# Fitting an antibody to two helices of a DUF2007 protein

This site posed a problem of mixed chemistry. Two helices presented phenylalanines and isoleucines among serines and glutamates, and one of them ran into a polar tail. A binder had to cover the greasy surface while leaving the neighbouring polar groups with partners or access to water.

The target was a DUF2007 domain-containing protein from a candidate division WOR-3 bacterium, and the binder was an antibody Fv. All structures and binding outcomes here were predicted by computation, and none was measured.

Target sequence: MALKVLYKPKSEIEAITIQSFLESIGIKAFIRSYDLPYFDGIAKMMKAHWGEILVAEEDFEKANEFLKEFLSEKND

Starting design: VH: QVQLVESGAEVKKPGSSVKVSCKASGGTLYRDYISWVRQAPGQGPEWMGGIVSKHGLIKYAPKFQGRVTITADDFAGTVYMELSSLRSEDTAMYYCAKTNYRKLRIYMDVWGKGTTVTVSS VL: QSVLTQPPSVSAAPGQKVTISCSGSSSEYWLAPLSWYQQLPGTAPKLLIYDGTKRHSGIPDRFSGSKSGTSATLGITGLQTGDEADYYCGTVDASLSTPWVFGGGTKLTVL

Predicted structure:
């Protein structure tokens, strides 16, 4: 199974919240944190994102469309 | 205000199946995340599964996997829940609920009135 | 079998305040999407609070939600006899085999 990066959350809570939402409707999601021990110094100085959310390649289009709706807000 | 309406109450024998419908007043459910939730007498709500018809997404709770089927008729604007191999423990109020899922928020903001399924021998 | 634990009942006189707790695991991730529902006798559940703390449209501000540690709390002030109902917390949690979970409920009696 090939995994593809769907989204880069800014916090662990955001990552788990999105994973829970995707899995609530049947999309298996995987989380990979940038906060590994040997990256701590670099992450502390340069961090824009907490990690990655990944899905199977065959699920990417459905997951991405659902996630866009999930994250959507209108800029007015 | 959107309202959800389930089909009428049913009395069923053990071993049979029931199919409950859910329809929105004044619209379709095609783009909506619709959940099915049941509530046995004196118990809390229990999620059975959900569907987002637009994306072809369906999920069942493990407890009901193999007995529950959730489908949609997009032309009729209707979502269905079918529960097979009924047992007395399946006697409950059955609800459809619209799940809001925007701006990283997820909650059930519109509930149907519910329908009773009674399983008796 | 409820993963979310609520007290089975609470009571207070009209005009007083009550709180209803909802407790999960030691993790706090389930608190972010947590919602509270009111179920009046013979009716369907109605959304009160979403995101743990935010009131749904049309809900009076005597209903409030808060989060602390691994616990969530629904507060109701100025109790009215019409508040007599069952109250449920609910959430999504990827760590569970069933994505949506609800508490077992709390019966509020207004004496």
């Amino acid at each position: 199974m090939a995994l593809k990066v769907l989204y880069k959350p800014k916090s662990e809570i955001e990552a788990i919240t999105i994973q829970s939402f995707l899995e609530s409707i049947g999309i298996k999601a995987f989380i990979r944190s940038y906060d590994l021990p040997y990256f701590d110094g670099i992450a502390k100085m340069m961090k824009a994102h907490w990690g990655e959310i990944l899905v199977a390649e065959e699920d990417f289009e459905k997951a991405n469309e659902f996630l866009k709706e999930f994250l959507s807000e209108k800029n007015d | 205000q959107v309202q959800l309406v389930e089909s009428g109450a049913e009395v069923k024998k053990p071993g049979s199946s029931v199919k409950v419908s859910c329809k929105a007043s004044g619209g379709t459910l095609y783009r909506d995340y619709i959940s099915w939730v049941r509530q046995a007498p004196g118990q809390g709500p229990e999620w059975m599964g959900g569907i987002v018809s637009k994306h072809g997404l369906i999920k069942y709770a493990p407890k009901f996997q193999g007995r529950v089927t959730i489908t949609a008729d997009d032309f009729a604007g209707t979502v269905y829940m079918e529960l097979s191999s009924l047992r007395s423990e399946d006697t409950a109020m059955y609800y459809c609920a619209k799940t809001n899922y925007r701006k990283l928020r997820i909650y059930m903001d519109v509930w149907g009135k519910g329908t009773t399924v009674t399983v008796s021998s | 079998q409820s993963v979310l634990t609520q007290p089975p009942s609470v009571s207070a006189a009209p005009g007083q305040k009550v709180t209803i707790s909802c407790s999960g695991s030691s993790s706090e991730y389930w608190l972010a999407p947590l919602s509270w529902y009111q179920q009046l006798p013979g009716t369907a559940p109605k959304l009160l609070i979403y995101d743990g703390t935010k009131r749904h449209s049309g809900i009076p501000d005597r209903f409030s939600g808060s989060k602390s540690g691994t616990s969530a709390t629904l507060g109701i002030t100025g109790l009215q006899t019409g508040d007599e109902a069952d109250y449920y917390c609910g959430t999504v949690d990827a760590s569970l085999s069933t994505p949506w979970v609800f508490g077992g409920g709390t019966k509020l009696t207004v004496l």

HC and LC mark the antibody's heavy and light chains, numbered sequentially along each; residues without a chain label belong to the target. Each replacement was made on the incumbent, the best design so far, and compared with it.

## Round 1: HC R105H

HC R105H, in CDR-H3, left predicted binding unchanged. Arginine and histidine alike only grazed Phe70, so the position seemed to contribute little. The starting design remained the incumbent.

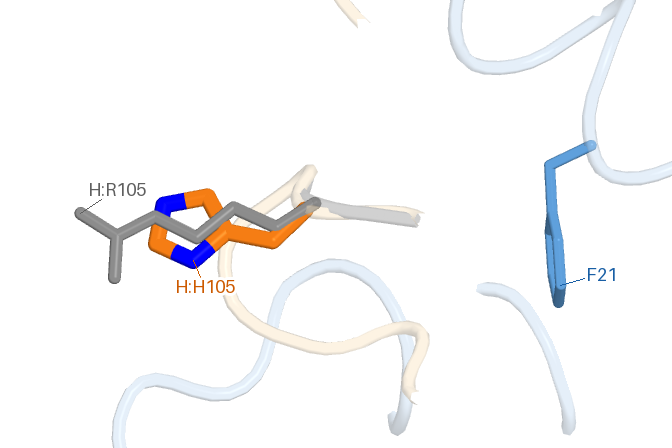
HC R105H is shown near Phe21, with the old side chain gray, the new one orange and target residues blue. Throughout, dashed lines are the polar contacts of just the one model drawn; a bond that most other predictions lack is treated as absent in the text.

## Round 2: LC A94L

With LC A94L, in CDR-L3, predicted affinity fell. The alanine had rested against Gln19 and Ser20, its backbone hydrogen-bonding to Ser20. Leucine met Ile13 and Ile16 instead, in a shifted pose where HC Tyr33 lost its hydrogen bonds to Ser24 and its contact with Ile25. New salt bridges from CDR-H3 to Glu69 and Glu73 apparently did not compensate, and the alanine stayed.

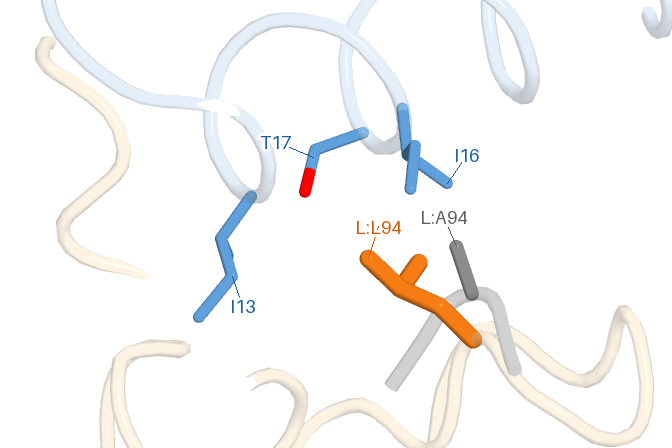
LC A94L is shown with Ile13, Ile16 and Thr17, the old binder overlaid on the new pose.

## Round 3: HC L57A

HC L57A, in CDR-H2, scored far above the incumbent and took its place. Leucine had touched Ile27 and Phe66, whereas alanine kept only Phe66, and HC Val52 let go of Ile25. Those losses do not explain the gain. Possibly the smaller side chain let the loop settle better, since HC His55 now formed hydrogen bonds to the target.

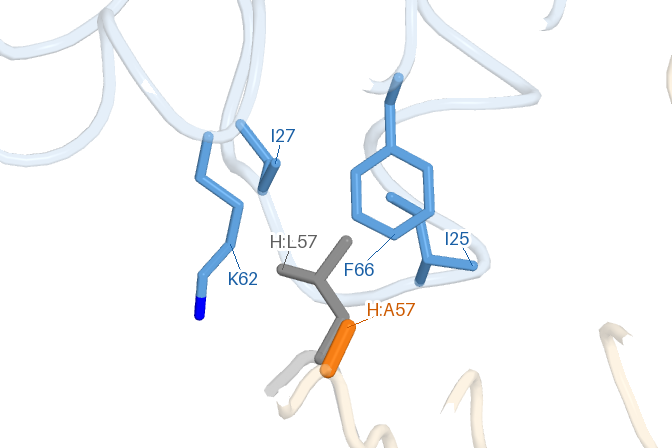
HC L57A is shown with Ile25, Ile27, Lys62 and Phe66.

## Round 4: HC V52F

Predicted affinity fell sharply with HC V52F, and the replacement was dropped. Valine in CDR-H2 had lain against Phe66, but the phenylalanine variant could not be placed with confidence. There were thus no reliable new contacts to read, though too little room for a ring is a plausible cause.

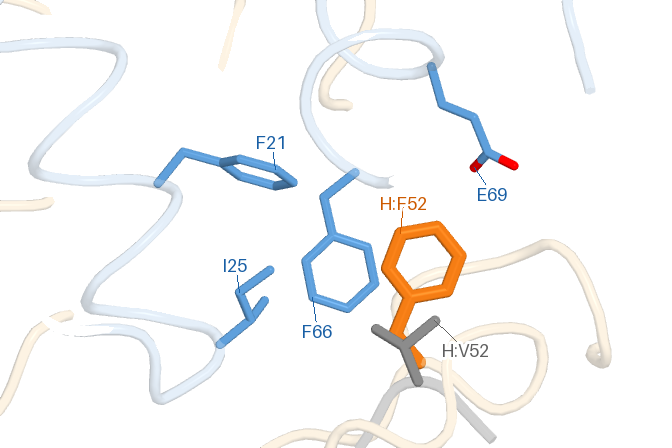
HC V52F is shown with Phe21, Ile25, Phe66 and Glu69.

## Round 5: HC H55F

HC H55F, also in CDR-H2, was far inferior by the score. Histidine had leaned on Glu65, Phe66 and Glu69, hydrogen-bonding to both glutamates and, through its backbone, to Lys62. Phenylalanine touched Lys62, Glu65 and Phe66 but made none of those bonds, while HC Arg102 gained a salt bridge to Glu69. This acidic edge probably needed the histidine's polar nitrogens, and the histidine was retained.

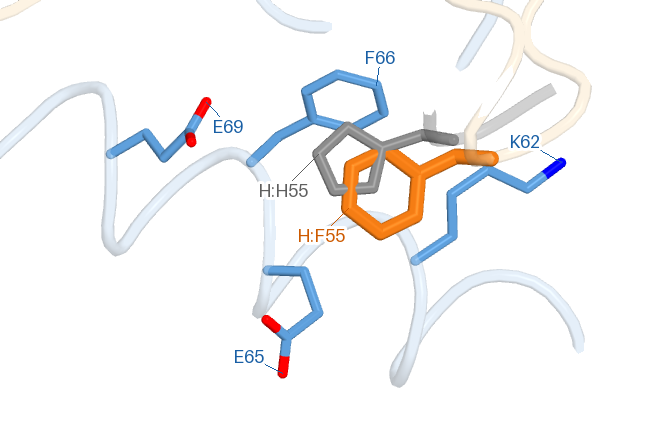
HC H55F is shown with Lys62, Glu65, Phe66 and Glu69.

## Round 6: HC A57 background, LC A94L

Tried on the incumbent carrying HC Ala57, LC A94L again reduced predicted binding and was not kept. This time leucine stayed beside Gln19 and Ser20 and reached Glu23, but the backbone hydrogen bond to Ser20 disappeared. Its loss in both attempts suggests that the larger side chain kept the loop from sitting close to the helix.

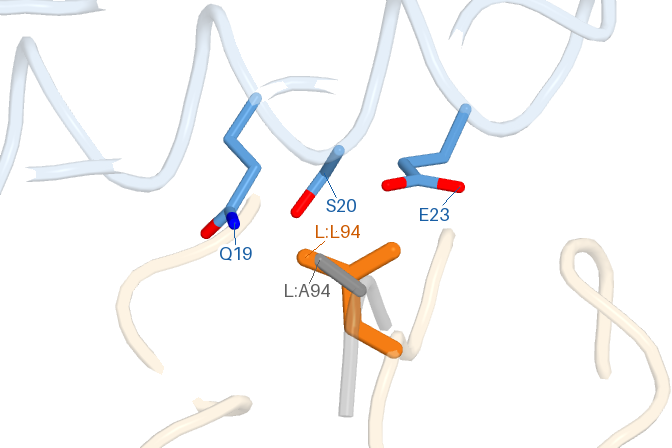
LC A94L is shown with Gln19, Ser20 and Glu23.

## Round 7: HC Y33R

HC Y33R, in CDR-H1, scored far below the incumbent. Tyrosine had covered Phe21, Ser24 and Ile25 and hydrogen-bonded to both the side chain and backbone of Ser24. The arginine variant gave no trustworthy binding geometry. A flexible, charged chain was presumably a poor substitute for that ring and hydroxyl, and tyrosine stayed.

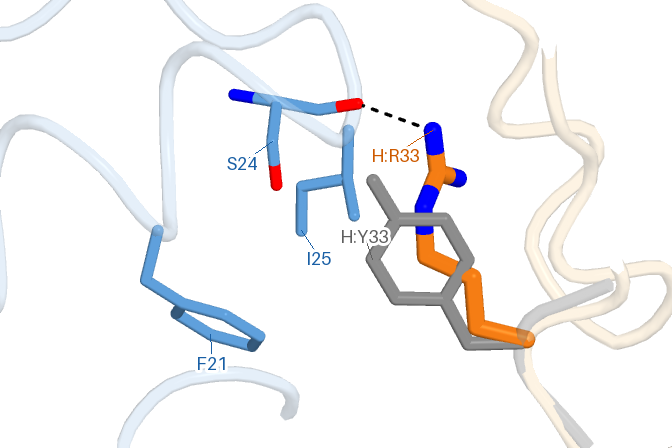
HC Y33R is shown with Phe21, Ser24 and Ile25.

## Round 8: HC N100Y

Predicted affinity rose with HC N100Y, in CDR-H3, and this design became the incumbent. Asparagine had hydrogen-bonded to Asp76 in the target's tail. Tyrosine bonded to Asn75 instead and also lay against it. The benefit may have come from adding ring contact while still offering the tail a polar partner.

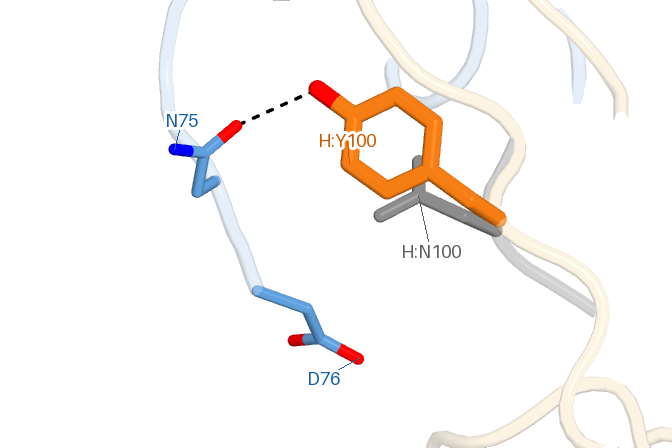
HC N100Y is shown with Asn75 and Asp76.

## Round 9: LC Y29M

After LC Y29M, in CDR-L1, predicted binding was essentially unchanged. Tyrosine had hydrogen-bonded to Glu12, and methionine found no lasting contact. That bond seemed dispensable, perhaps because water could serve the glutamate equally well. The incumbent stood.

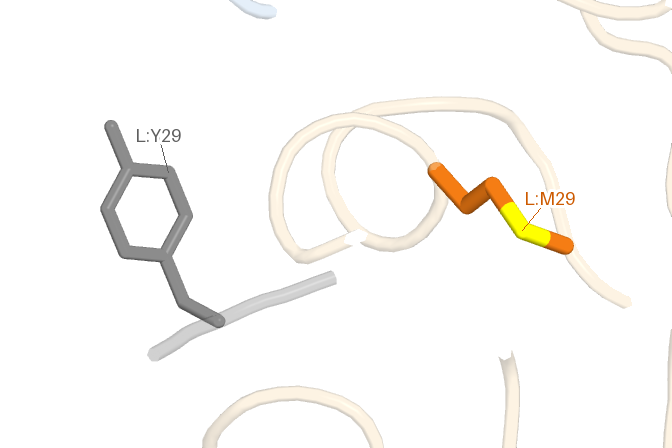
LC Y29M is shown with the old binder overlaid on the new pose and no target residue near enough to draw.

## Round 10: HC Y33K

HC Y33K greatly reduced predicted binding and was discarded. Lysine still reached Ser24 and Ile25, but it gave up the tyrosine's contact with Phe21 and its hydrogen bonds to Ser24. HC His55 also lost its packing against Glu69. As with arginine, length and positive charge apparently could not stand in for a hydroxyl on an aromatic ring.

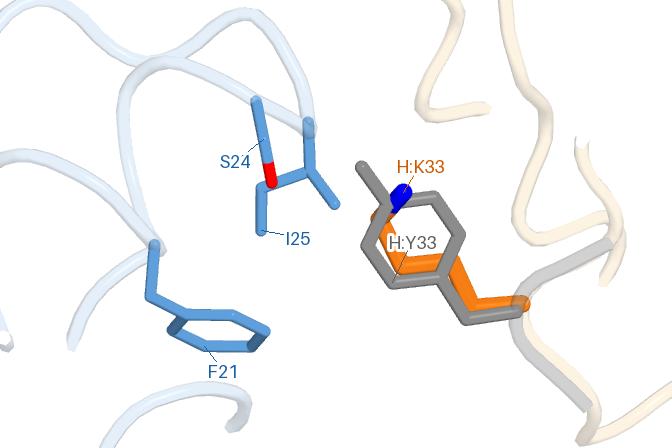
HC Y33K is shown with Phe21, Ser24 and Ile25.

## Round 11: HC I106V

HC I106V, in CDR-H3, scored about level with the incumbent, which was kept. Isoleucine had touched Phe21 and Phe70, and the shorter valine reached only Phe70. The trimming may have been tolerated because HC Tyr33 and HC Tyr101 also covered Phe21.

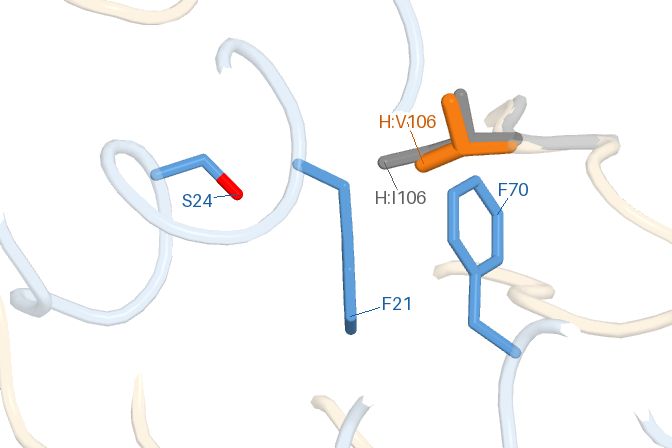
HC I106V is shown with Phe21, Ser24 and Phe70.

## Round 12: HC R102V

HC R102V, in CDR-H3, was inferior by the score and was set aside. Arginine had lain along Glu69 and formed a salt bridge with Asp76, whereas valine touched only Ser72. Glu69 also lost its salt bridge with HC Lys54 and its contacts with HC His55. The long, basic side chain probably helped hold this acidic corner against both loops.

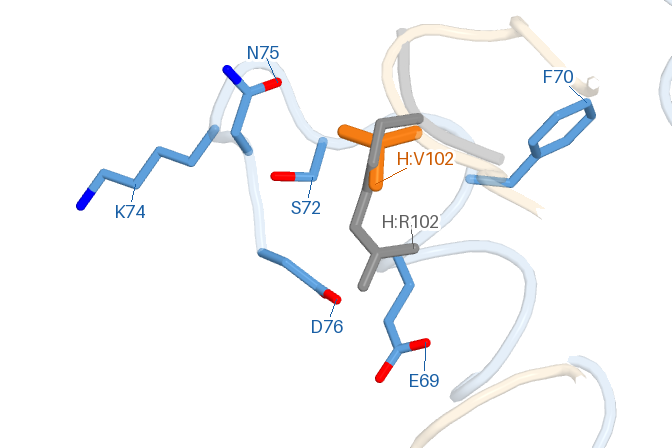
HC R102V is shown with Glu69, Phe70, Ser72 and the tail from Lys74 to Asp76.

## Round 13: LC L31T

LC L31T, in CDR-L1, made no appreciable difference to predicted affinity. Leucine had spanned Glu12, Ile13 and Ile16, while threonine retained just Ile16. As in round 9, contacts near the start of this helix appeared to count for little, and the incumbent continued.

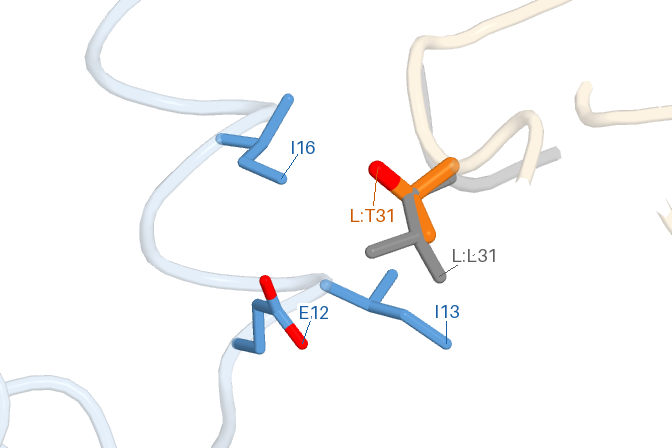
LC L31T is shown with Glu12, Ile13 and Ile16.

## Round 14: HC R31N

Predicted binding held steady with HC R31N, in CDR-H1, and the replacement was not adopted. Arginine had formed a salt bridge with Asp76, while asparagine made no persistent contact. That bridge may have been redundant, since HC Arg102 paired with the same aspartate.

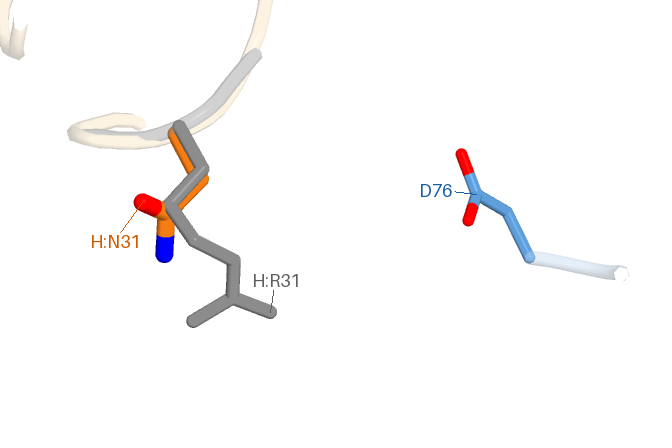
HC R31N is shown with Asp76.

## Round 15: HC Y33P

With HC Y33P, predicted affinity fell steeply, so tyrosine was kept. Proline touched only Ile25, abandoning Phe21 and Ser24. CDR-H2 rearranged too: HC Val52 regained Ile25, HC Lys54 switched from Glu69 to Glu65, and HC His55 lost its hydrogen bonds to Lys62 and Glu69. Since proline is uncharged, the likeliest fault shared by all three replacements here was the missing ring and hydroxyl.

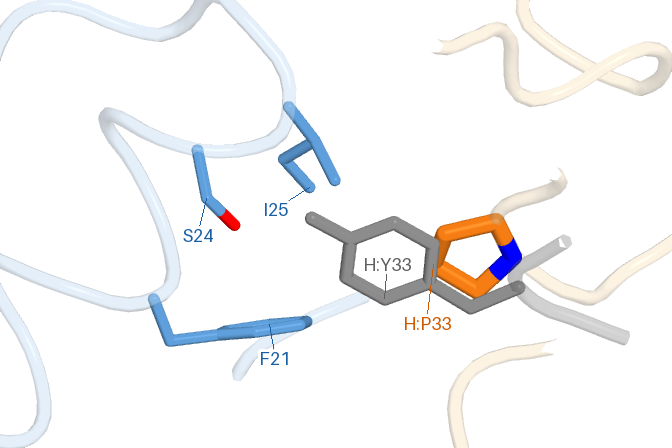
HC Y33P is shown with Phe21, Ser24 and Ile25.

## The resulting design

The best design carried HC L57A and HC N100Y. It scored far above the start, and its interface was modelled with confidence.

Final design: VH: QVQLVESGAEVKKPGSSVKVSCKASGGTLYRDYISWVRQAPGQGPEWMGGIVSKHGAIKYAPKFQGRVTITADDFAGTVYMELSSLRSEDTAMYYCAKTYYRKLRIYMDVWGKGTTVTVSS VL: QSVLTQPPSVSAAPGQKVTISCSGSSSEYWLAPLSWYQQLPGTAPKLLIYDGTKRHSGIPDRFSGSKSGTSATLGITGLQTGDEADYYCGTVDASLSTPWVFGGGTKLTVL

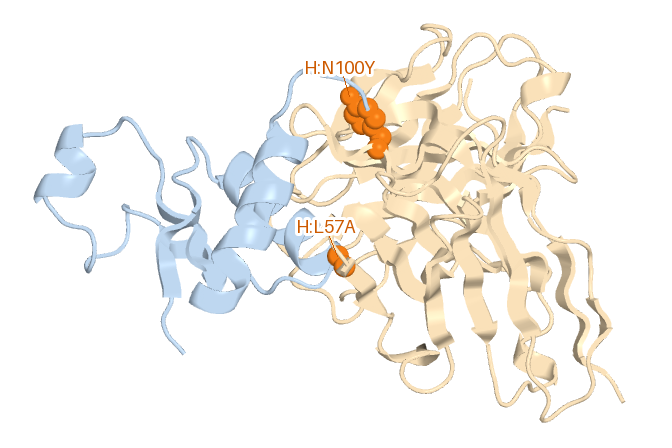
The whole final complex is shown with the target pale blue, the binder pale orange and the side chains that differ from the start as orange spheres.

## What this target wants

The predictions favored aromatic and aliphatic cover over Phe21, Ile25, Phe66 and Phe70, with polar partners alongside. Tyrosine at HC 33 supplied both, through its ring and its bonds to Ser24. HC Tyr101 and HC Leu104 also covered the nonpolar patch, and CDR-H3 made backbone hydrogen bonds to Phe70, though replacements at those two positions went untested.

Along the acidic edge, the models preferred hydrogen-bonding histidine at HC 55 and basic arginine at HC 102, with tyrosine at HC 100 against Asn75. Close to the helices they preferred compact side chains: alanine at HC 57 and LC 94, and valine at HC 52. HC 31, 105 and 106 and LC 29 and 31 each tolerated the replacement tried. The predictions argued against adding bulk at the close approaches, giving up HC Tyr33, or putting purely hydrophobic side chains in place of the partners of Glu65 and Glu69.